Interviewer: The target is a bacterial DUF3368 domain-containing protein, with this sequence: MIVVSDTSPITNLAAIGQLDLLHQLYETVIIPVAVYNEMVSVNPAVPGAVAVQSLSWIQAQTVANTQSVIDLQRGQNDIDLGEAEAIALALELKADLLLMDERRGRVLAENYGLSITGLLGVLLQAKGNGLIPSVKVMMDQLIERAKFRVSSQLYAAVLKTADE

The starting minibinder is: MEESEEERKLRKRRRRLKKIYRNALELYDEMMKNDDYDDDDDDDDLDVIIDFLQFLLRQSHTNSKVIKKMIKRVRRRRRRRRRRRRRRR

Predicted structure:
């Protein structure tokens, strides 16, 4: 299974101490170099900066098709370099899954035929596999500690789906 | 007859997934009945349903033909919402 990730799924899960869920679900997660550089170049460090440098199951990889990245950003999609590289990398690796939360990036990735999962989808998968006892607890931690925004309608829909 | 610990874990996993699957189907049915969902300003609720339905496609115990049809219908509703948002400008 080939899984590529954008920045926010990693930083958000790291902020609540649950980054290992990605290892348990997917074994290996690949990030483009732009995502790696974004995470390690800031001061103060973002959550997950140490993890991407030290964990063997998070692997940084360079996008070979640089023209694809340029074309993705040139459109009227308002996506940043990390998102463009994540989409481009997922395409050239024929990834089974792209982890991405940003709405415009998700729309663009779907137009290219990629399978996408956001962070709340990851929590539902973790619940279904018995890796977490409660999606509600994880969502509340994301809202409180990581400033993750969830509408009241989406919050209720996710919990109803999780049987909570 | 005694169930092994491994068999019990698999049965519990299947029960959890079956319940989550049923809840996702109920939410899907509610969304497809309510035309007011087409006026929503974002797609987050539809995206989560699609994400979970795609996860279910990867599970060996689910009916892939039904799930693919559901994903297709949710995507069609999402396209309709996007067209309505553009026209409101």
């Amino acid at each position: 299974m080939i899984v590529v990730s954008d920045t926010s799924p990693i930083t958000n899960l790291a902020a609540i101490g649950q980054l290992d869920l990605l290892h348990q679900l997917y074994e290996t997660v690949i990030i483009p170099v732009a995502v790696y550089n974004e995470m390690v170049s800031v001061n103060p460090a973002v959550p997950g900066a140490v993890a991407v440098q030290s964990l063997s199951w998070i692997q940084a990889q360079t996008v070979a098709n640089t023209q694809s990245v340029i074309d993705l950003q040139r459109g009227q999609n308002d996506i940043d370099l990390g998102e463009a590289e994540a989409i481009a990398l997922a395409l050239e690796l024929k990834a089974d899954l792209l982890l991405m939360d940003e709405r415009r990036g998700r729309v663009l990735a779907e137009n290219y035929g990629l399978s996408i999962t956001g962070l709340l989808g990851v929590l539902l998968q973790a619940k279904g596999n018995g890796l977490i006892p409660s999606v509600k607890v994880m969502m509340d931690q994301l809202i409180e500690r990581a400033k993750f925004r969830v509408s009241s309608q989406l919050y209720a829909a996710v919990l109803k789906t999780a049987d909570e | 007859m005694e169930e092994s610990e491994e068999e019990r874990k698999l049965r519990k996993r299947r029960r959890r997934l079956k319940k989550i699957y049923r809840n996702a189907l109920e939410l899907y049915d509610e969304m497809m009945k309510n035309d007011d969902y087409d006026d929503d300003d974002d797609d987050d609720d539809l995206d989560v349903i699609i994400d979970f339905l795609q996860f279910l496609l990867r599970q060996s115990h689910t009916n892939s033909k039904v799930i693919k049809k559901m994903i297709k219908r949710v995507r069609r509703r999402r396209r309709r919402r996007r067209r309505r948002r553009r026209r409101r400008r």

All structures and binding effects here are computed predictions, not measurements.

Would the binder bind better or worse after Arg16Met with Val48Arg?

Designer: Worse, the predictions say. The swaps lie in the binder's first and second helices. Neither the starting design nor this mutant settles into a reliable pose, so contacts offer no explanation.

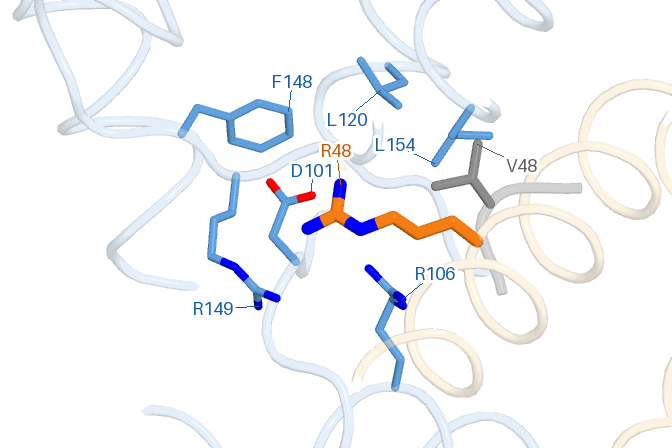
Val48Arg, with the old binder laid onto the new pose, the old side chain gray, the new one orange, and target residues including Arg106, Leu120 and Leu154 blue. The close-ups each come from a single predicted structure, whose polar contacts are dashed; the description keeps to bonds found in a majority of the models.

Interviewer: With Gln59Glu, does the binder become less sticky toward the target?

Designer: No, it is predicted to become stickier, and this mutant is now the running best. The swap adds a negative charge to the second helix, but Glu59 makes no lasting contact with the target, so any benefit is presumably indirect.

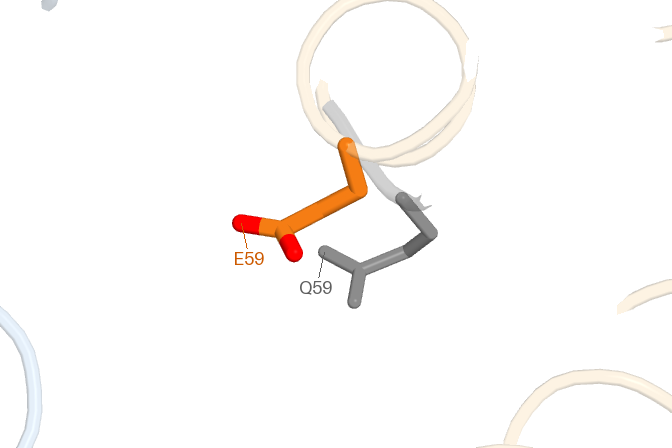
Gln59Glu, with no target residue near enough to draw.

Interviewer: Does Glu26Gln make it a weaker binder?

Designer: No, predicted binding is about unchanged, so the running best stands. Glu26, in the first helix, only grazes target Lys160, and Gln26 has no stable partner. Binder Arg16 also loses a hydrogen bond to the backbone of target Lys127. Neither seems to matter much here.

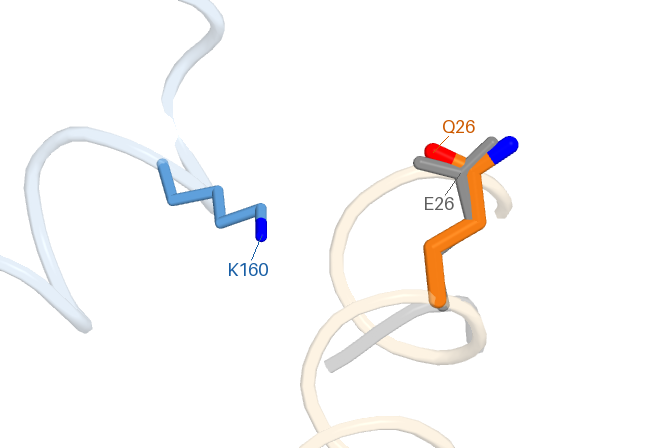
Glu26Gln beside target Lys160.

Interviewer: Give a verdict on Gln54Glu with Phe55Ser: tighter, looser or the same?

Designer: Looser, as modelled. In the second helix, Gln54 brushes target Ser115 and Ile116, while Phe55 rests against target Gln125. The mutant has no dependable pose. The added charge or the lost ring could be responsible, but they come together.

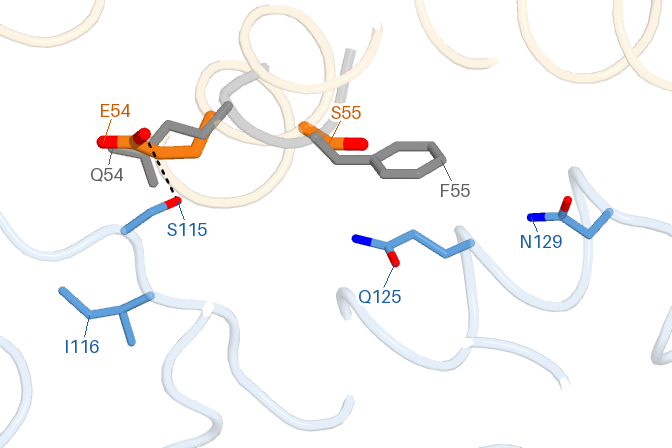
Gln54Glu and Phe55Ser, with target Ser115, Ile116, Gln125 and Asn129.

Interviewer: Is binding better or worse after Ile20Thr?

Designer: Worse, by prediction. Ile20, in the first helix, lies against target Thr161, and with threonine the pose becomes uncertain. Threonine is smaller and more polar, which suggests this spot needs hydrophobic bulk.

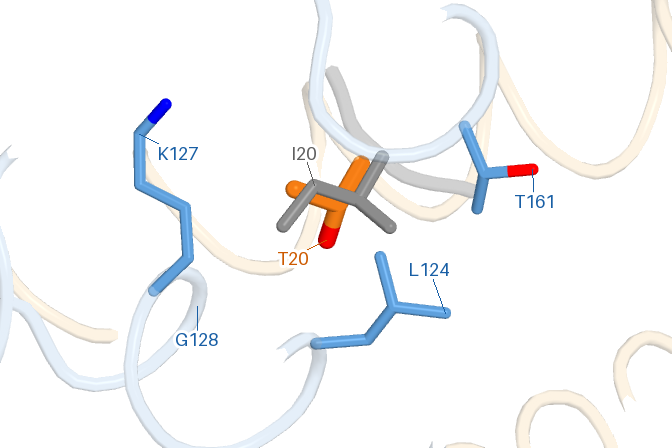
Ile20Thr, with target Leu124, Lys127, Gly128 and Thr161.

Interviewer: Do Arg16Thr and Phe55Ala together make the binder less sticky?

Designer: Yes, it is expected to be less sticky. Arg16 hydrogen-bonds to the backbone of target Lys127, Gly128 and Asn129, and Phe55 leans on target Gln125. With both shortened, no convincing pose remains. Threonine lacks arginine's reach, though I can't separate that from losing the ring.

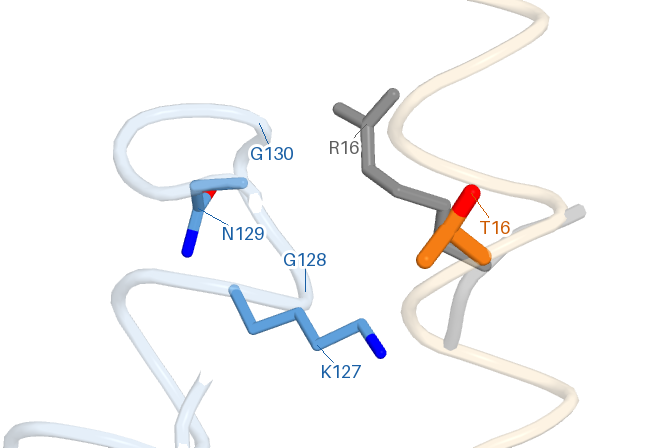
Arg16Thr, with target Lys127, Gly128, Asn129 and Gly130.

Interviewer: Does Ile20Met with Asp47Asn weaken binding?

Designer: No, predicted binding is far stronger, and this becomes the running best. Where Ile20 meets only target Thr161, Met20 also reaches Leu124, Lys127, Gly128 and Ala162. Its long, flexible, nonpolar chain plausibly fills the space between those target helices. In the second helix, Asn47 stays against target Arg106 but gives up aspartate's salt bridge.

Elsewhere, binder Glu26 gains a salt bridge to target Lys160 and binder Phe52 meets target Thr161, while binder Arg16 loses some backbone hydrogen bonds. Methionine is a tempting explanation, but neither swap is tested alone.

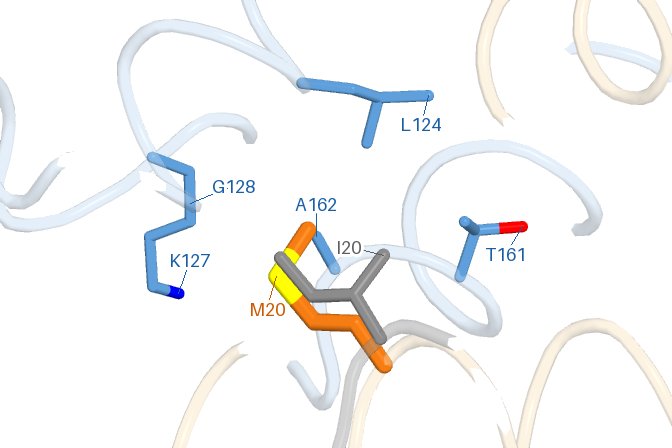
Ile20Met, with target Leu124, Lys127, Gly128, Thr161 and Ala162.

Interviewer: What is the verdict on Leu17Tyr with Asp38Ser?

Designer: Looser, according to the predictions. In the first helix, Tyr17 keeps leucine's contact with target Gly128 and adds a hydrogen bond to target Asn129. Loop position 38 has no regular partner either way. Binder Asp45 gains a hydrogen bond to target Gln153, while binder Arg58 loses one to target Gln125. These exchanges don't clearly explain the decline.

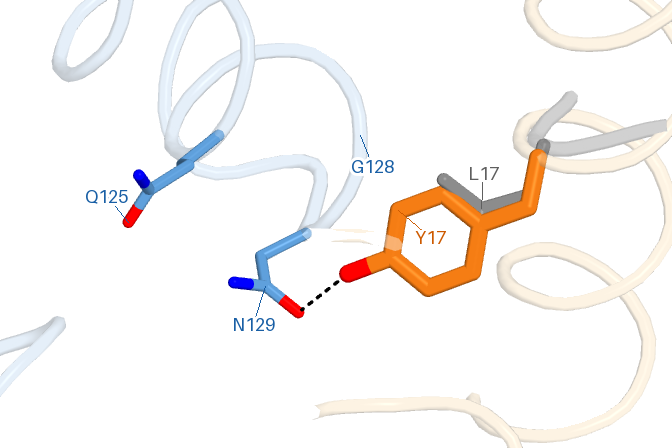
Leu17Tyr, with target Gln125, Gly128 and Asn129.

Interviewer: Would the binder do better or worse with Met1His?

Designer: Neither, predicted binding is similar. Neither residue at the binder's tip engages the target, so the running best stays.

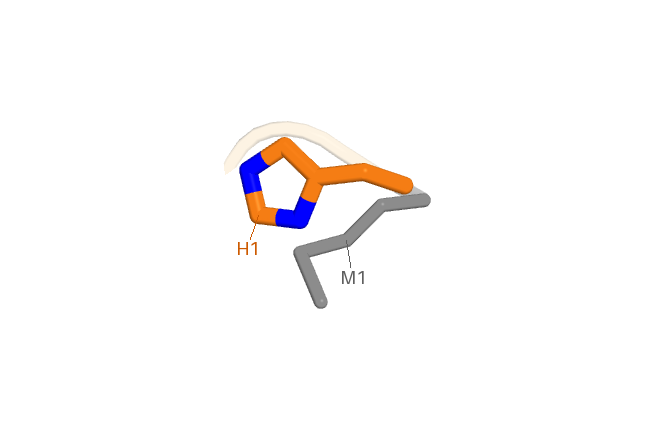
Met1His, with no target residue within drawing range.

Interviewer: With Arg13Met and Asp45Ile, does it get less sticky?

Designer: Yes, less sticky in the model. In the first helix, Met13 touches target Asn129 but cannot keep arginine's hydrogen bond to it. In the second, Ile45 presses against target Gln153, Leu154 and Ala157, which Asp45 only skims. Binder Phe52 also leaves target Leu124. Perhaps the new packing fails to repay those losses.

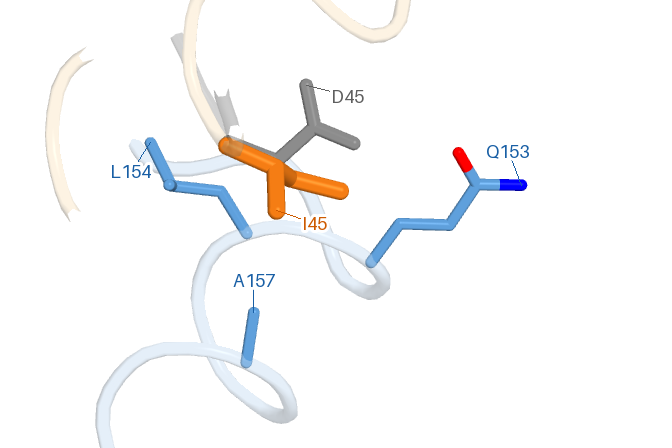
Asp45Ile, with target Gln153, Leu154 and Ala157.

Interviewer: Is it a weaker binder with Leu17Tyr and Phe55Ala?

Designer: No, computed binding is about the same, and the running best holds. Tyr17 again touches target Gly128 and hydrogen-bonds to Asn129, now also bonding to the backbone of Gln125. Ala55 still meets target Gln125, and binder Arg16 regains backbone hydrogen bonds. The Phe55 ring therefore looks dispensable here, although tyrosine may be compensating.

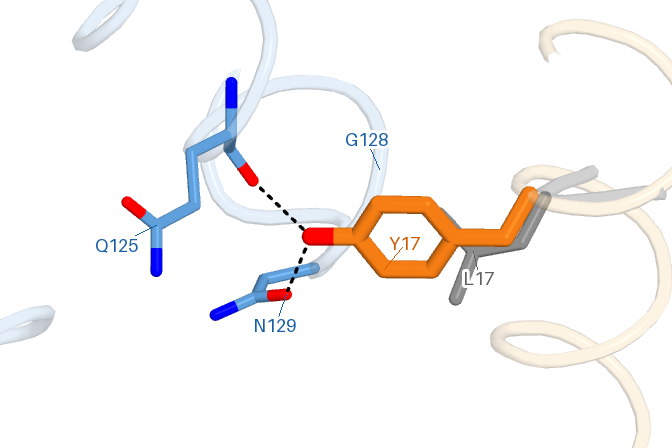
Leu17Tyr, with target Gln125, Gly128 and Asn129.

Interviewer: Tighter, looser or the same for Arg86Ala?

Designer: About the same, as predicted, so it isn't kept. Position 86, in the third helix, holds no contact with the target before or after. Binder Val48 slips off target Leu120 and binder Arg58 loses its bond to target Gln125, with little apparent cost.

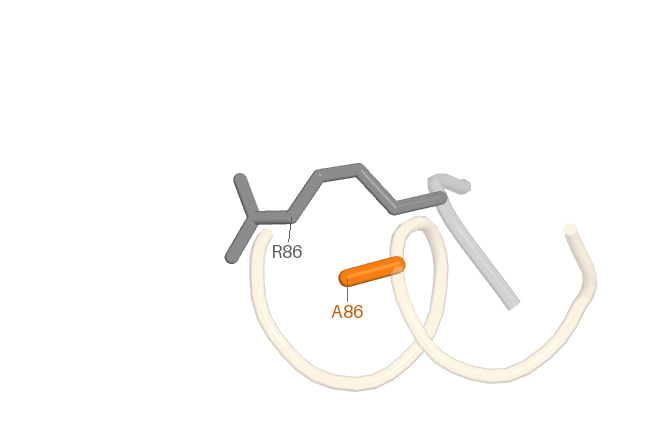
Arg86Ala, with no target residue close enough to show.

Interviewer: Is binding better or worse after Asp51Leu with Arg75Asn?

Designer: Far worse, the model indicates. Asp51, in the second helix, forms a salt bridge with target Arg106 and hydrogen-bonds to Thr117 and the backbone of Gly118. Leucine can do none of that and merely sits against target Ile116 and Thr117. The salt bridge from binder Asp44 to target Arg103 goes too. Arg75, in the third helix, gives up only a glancing contact with target Glu110, so I suspect position 51, without proof.

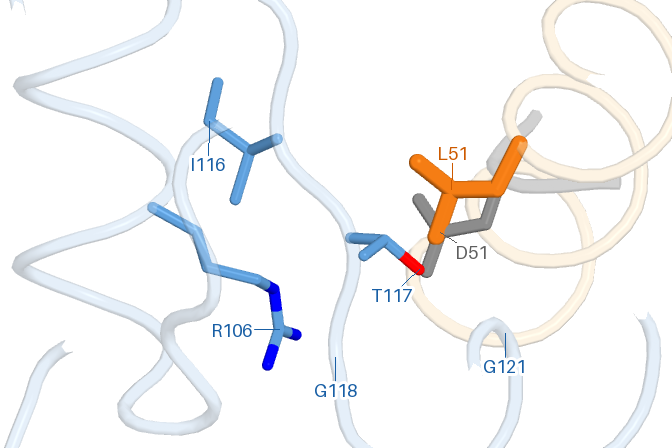
Asp51Leu, with target Arg106, Ile116, Thr117 and Gly118.

Interviewer: Do Lys19Tyr and Met20Gln make the binder less sticky?

Designer: Yes, far less sticky by prediction. Tyr19 lies against target Asp163 as lysine does, but without the complementary charge. Gln20 keeps target Thr161 and Ala162 and hydrogen-bonds to the backbone of Leu124, yet loses methionine's packing with Leu124, Lys127 and Gly128. As with threonine, a polar group seems ill-suited here, though Tyr19 may share the blame.

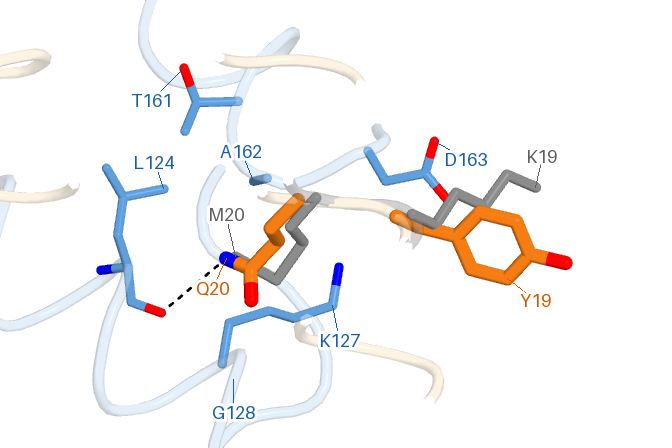
Met20Gln and Lys19Tyr, with target Leu124, Lys127, Gly128, Thr161, Ala162 and Asp163.

Interviewer: Does Val48Met with Arg82Tyr weaken binding?

Designer: No, expected binding is roughly unchanged, and neither swap is kept. Val48 nestles against target Leu120, Leu154 and Val158. Met48 keeps Val158 and shifts toward Leu124, Ala157 and Thr161, so this greasy patch seems to accept either size. In the third helix, Tyr82 loses arginine's faint touch on target Val107.

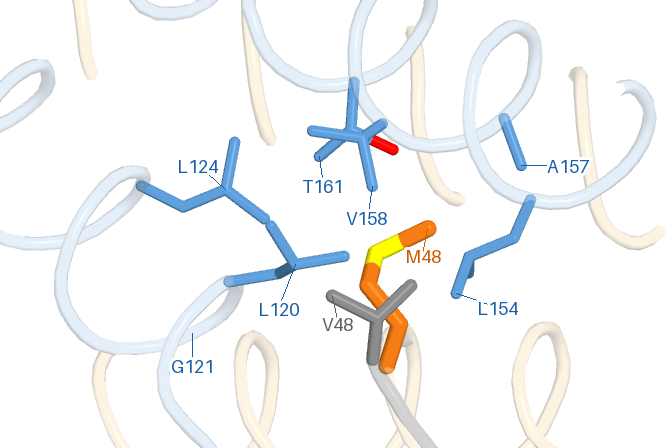
Val48Met, with target Leu120, Leu124, Leu154, Ala157, Val158 and Thr161.

Interviewer: Which design is best overall?

Designer: The one carrying Gln59Glu, Ile20Met and Asp47Asn. It is predicted to bind far better than the start, with a confidently modelled interface.

Its sequence is: MEESEEERKLRKRRRRLKKMYRNALELYDEMMKNDDYDDDDDDDDLNVIIDFLQFLLRESHTNSKVIKKMIKRVRRRRRRRRRRRRRRR

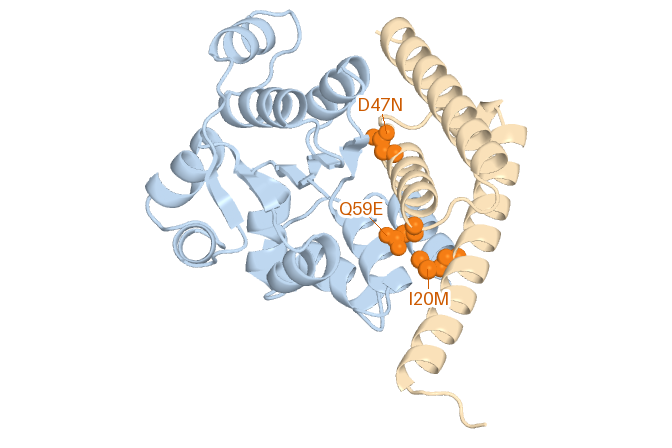
The final complex, with the target pale blue, the binder pale orange and the side chains changed from the start as orange spheres.

Interviewer: What does this target want from a binder?

Designer: The predictions favor a hydrophobic center with polar partners around it. That means a long nonpolar side chain at binder position 20, between target Leu124 and Thr161, Phe52 nearby, and valine or methionine at 48 against target Val158.

Around that center, they favor binder Asp51 against target Arg106, Thr117 and Gly118, acidic residues at binder positions 42 and 44 for target Arg103, and long hydrogen-bond donors at 13 and 16 for target Gly128 and Asn129. Glu59 helps for reasons the contacts don't reveal, while binder positions 1 and 86 seem to matter little.

They disfavor polar residues at position 20 and, less certainly, arginine at 48 or greasy replacements for Asp51 and Arg13. Much of this rests on paired swaps or modelled contacts alone, so the role of each residue remains an inference.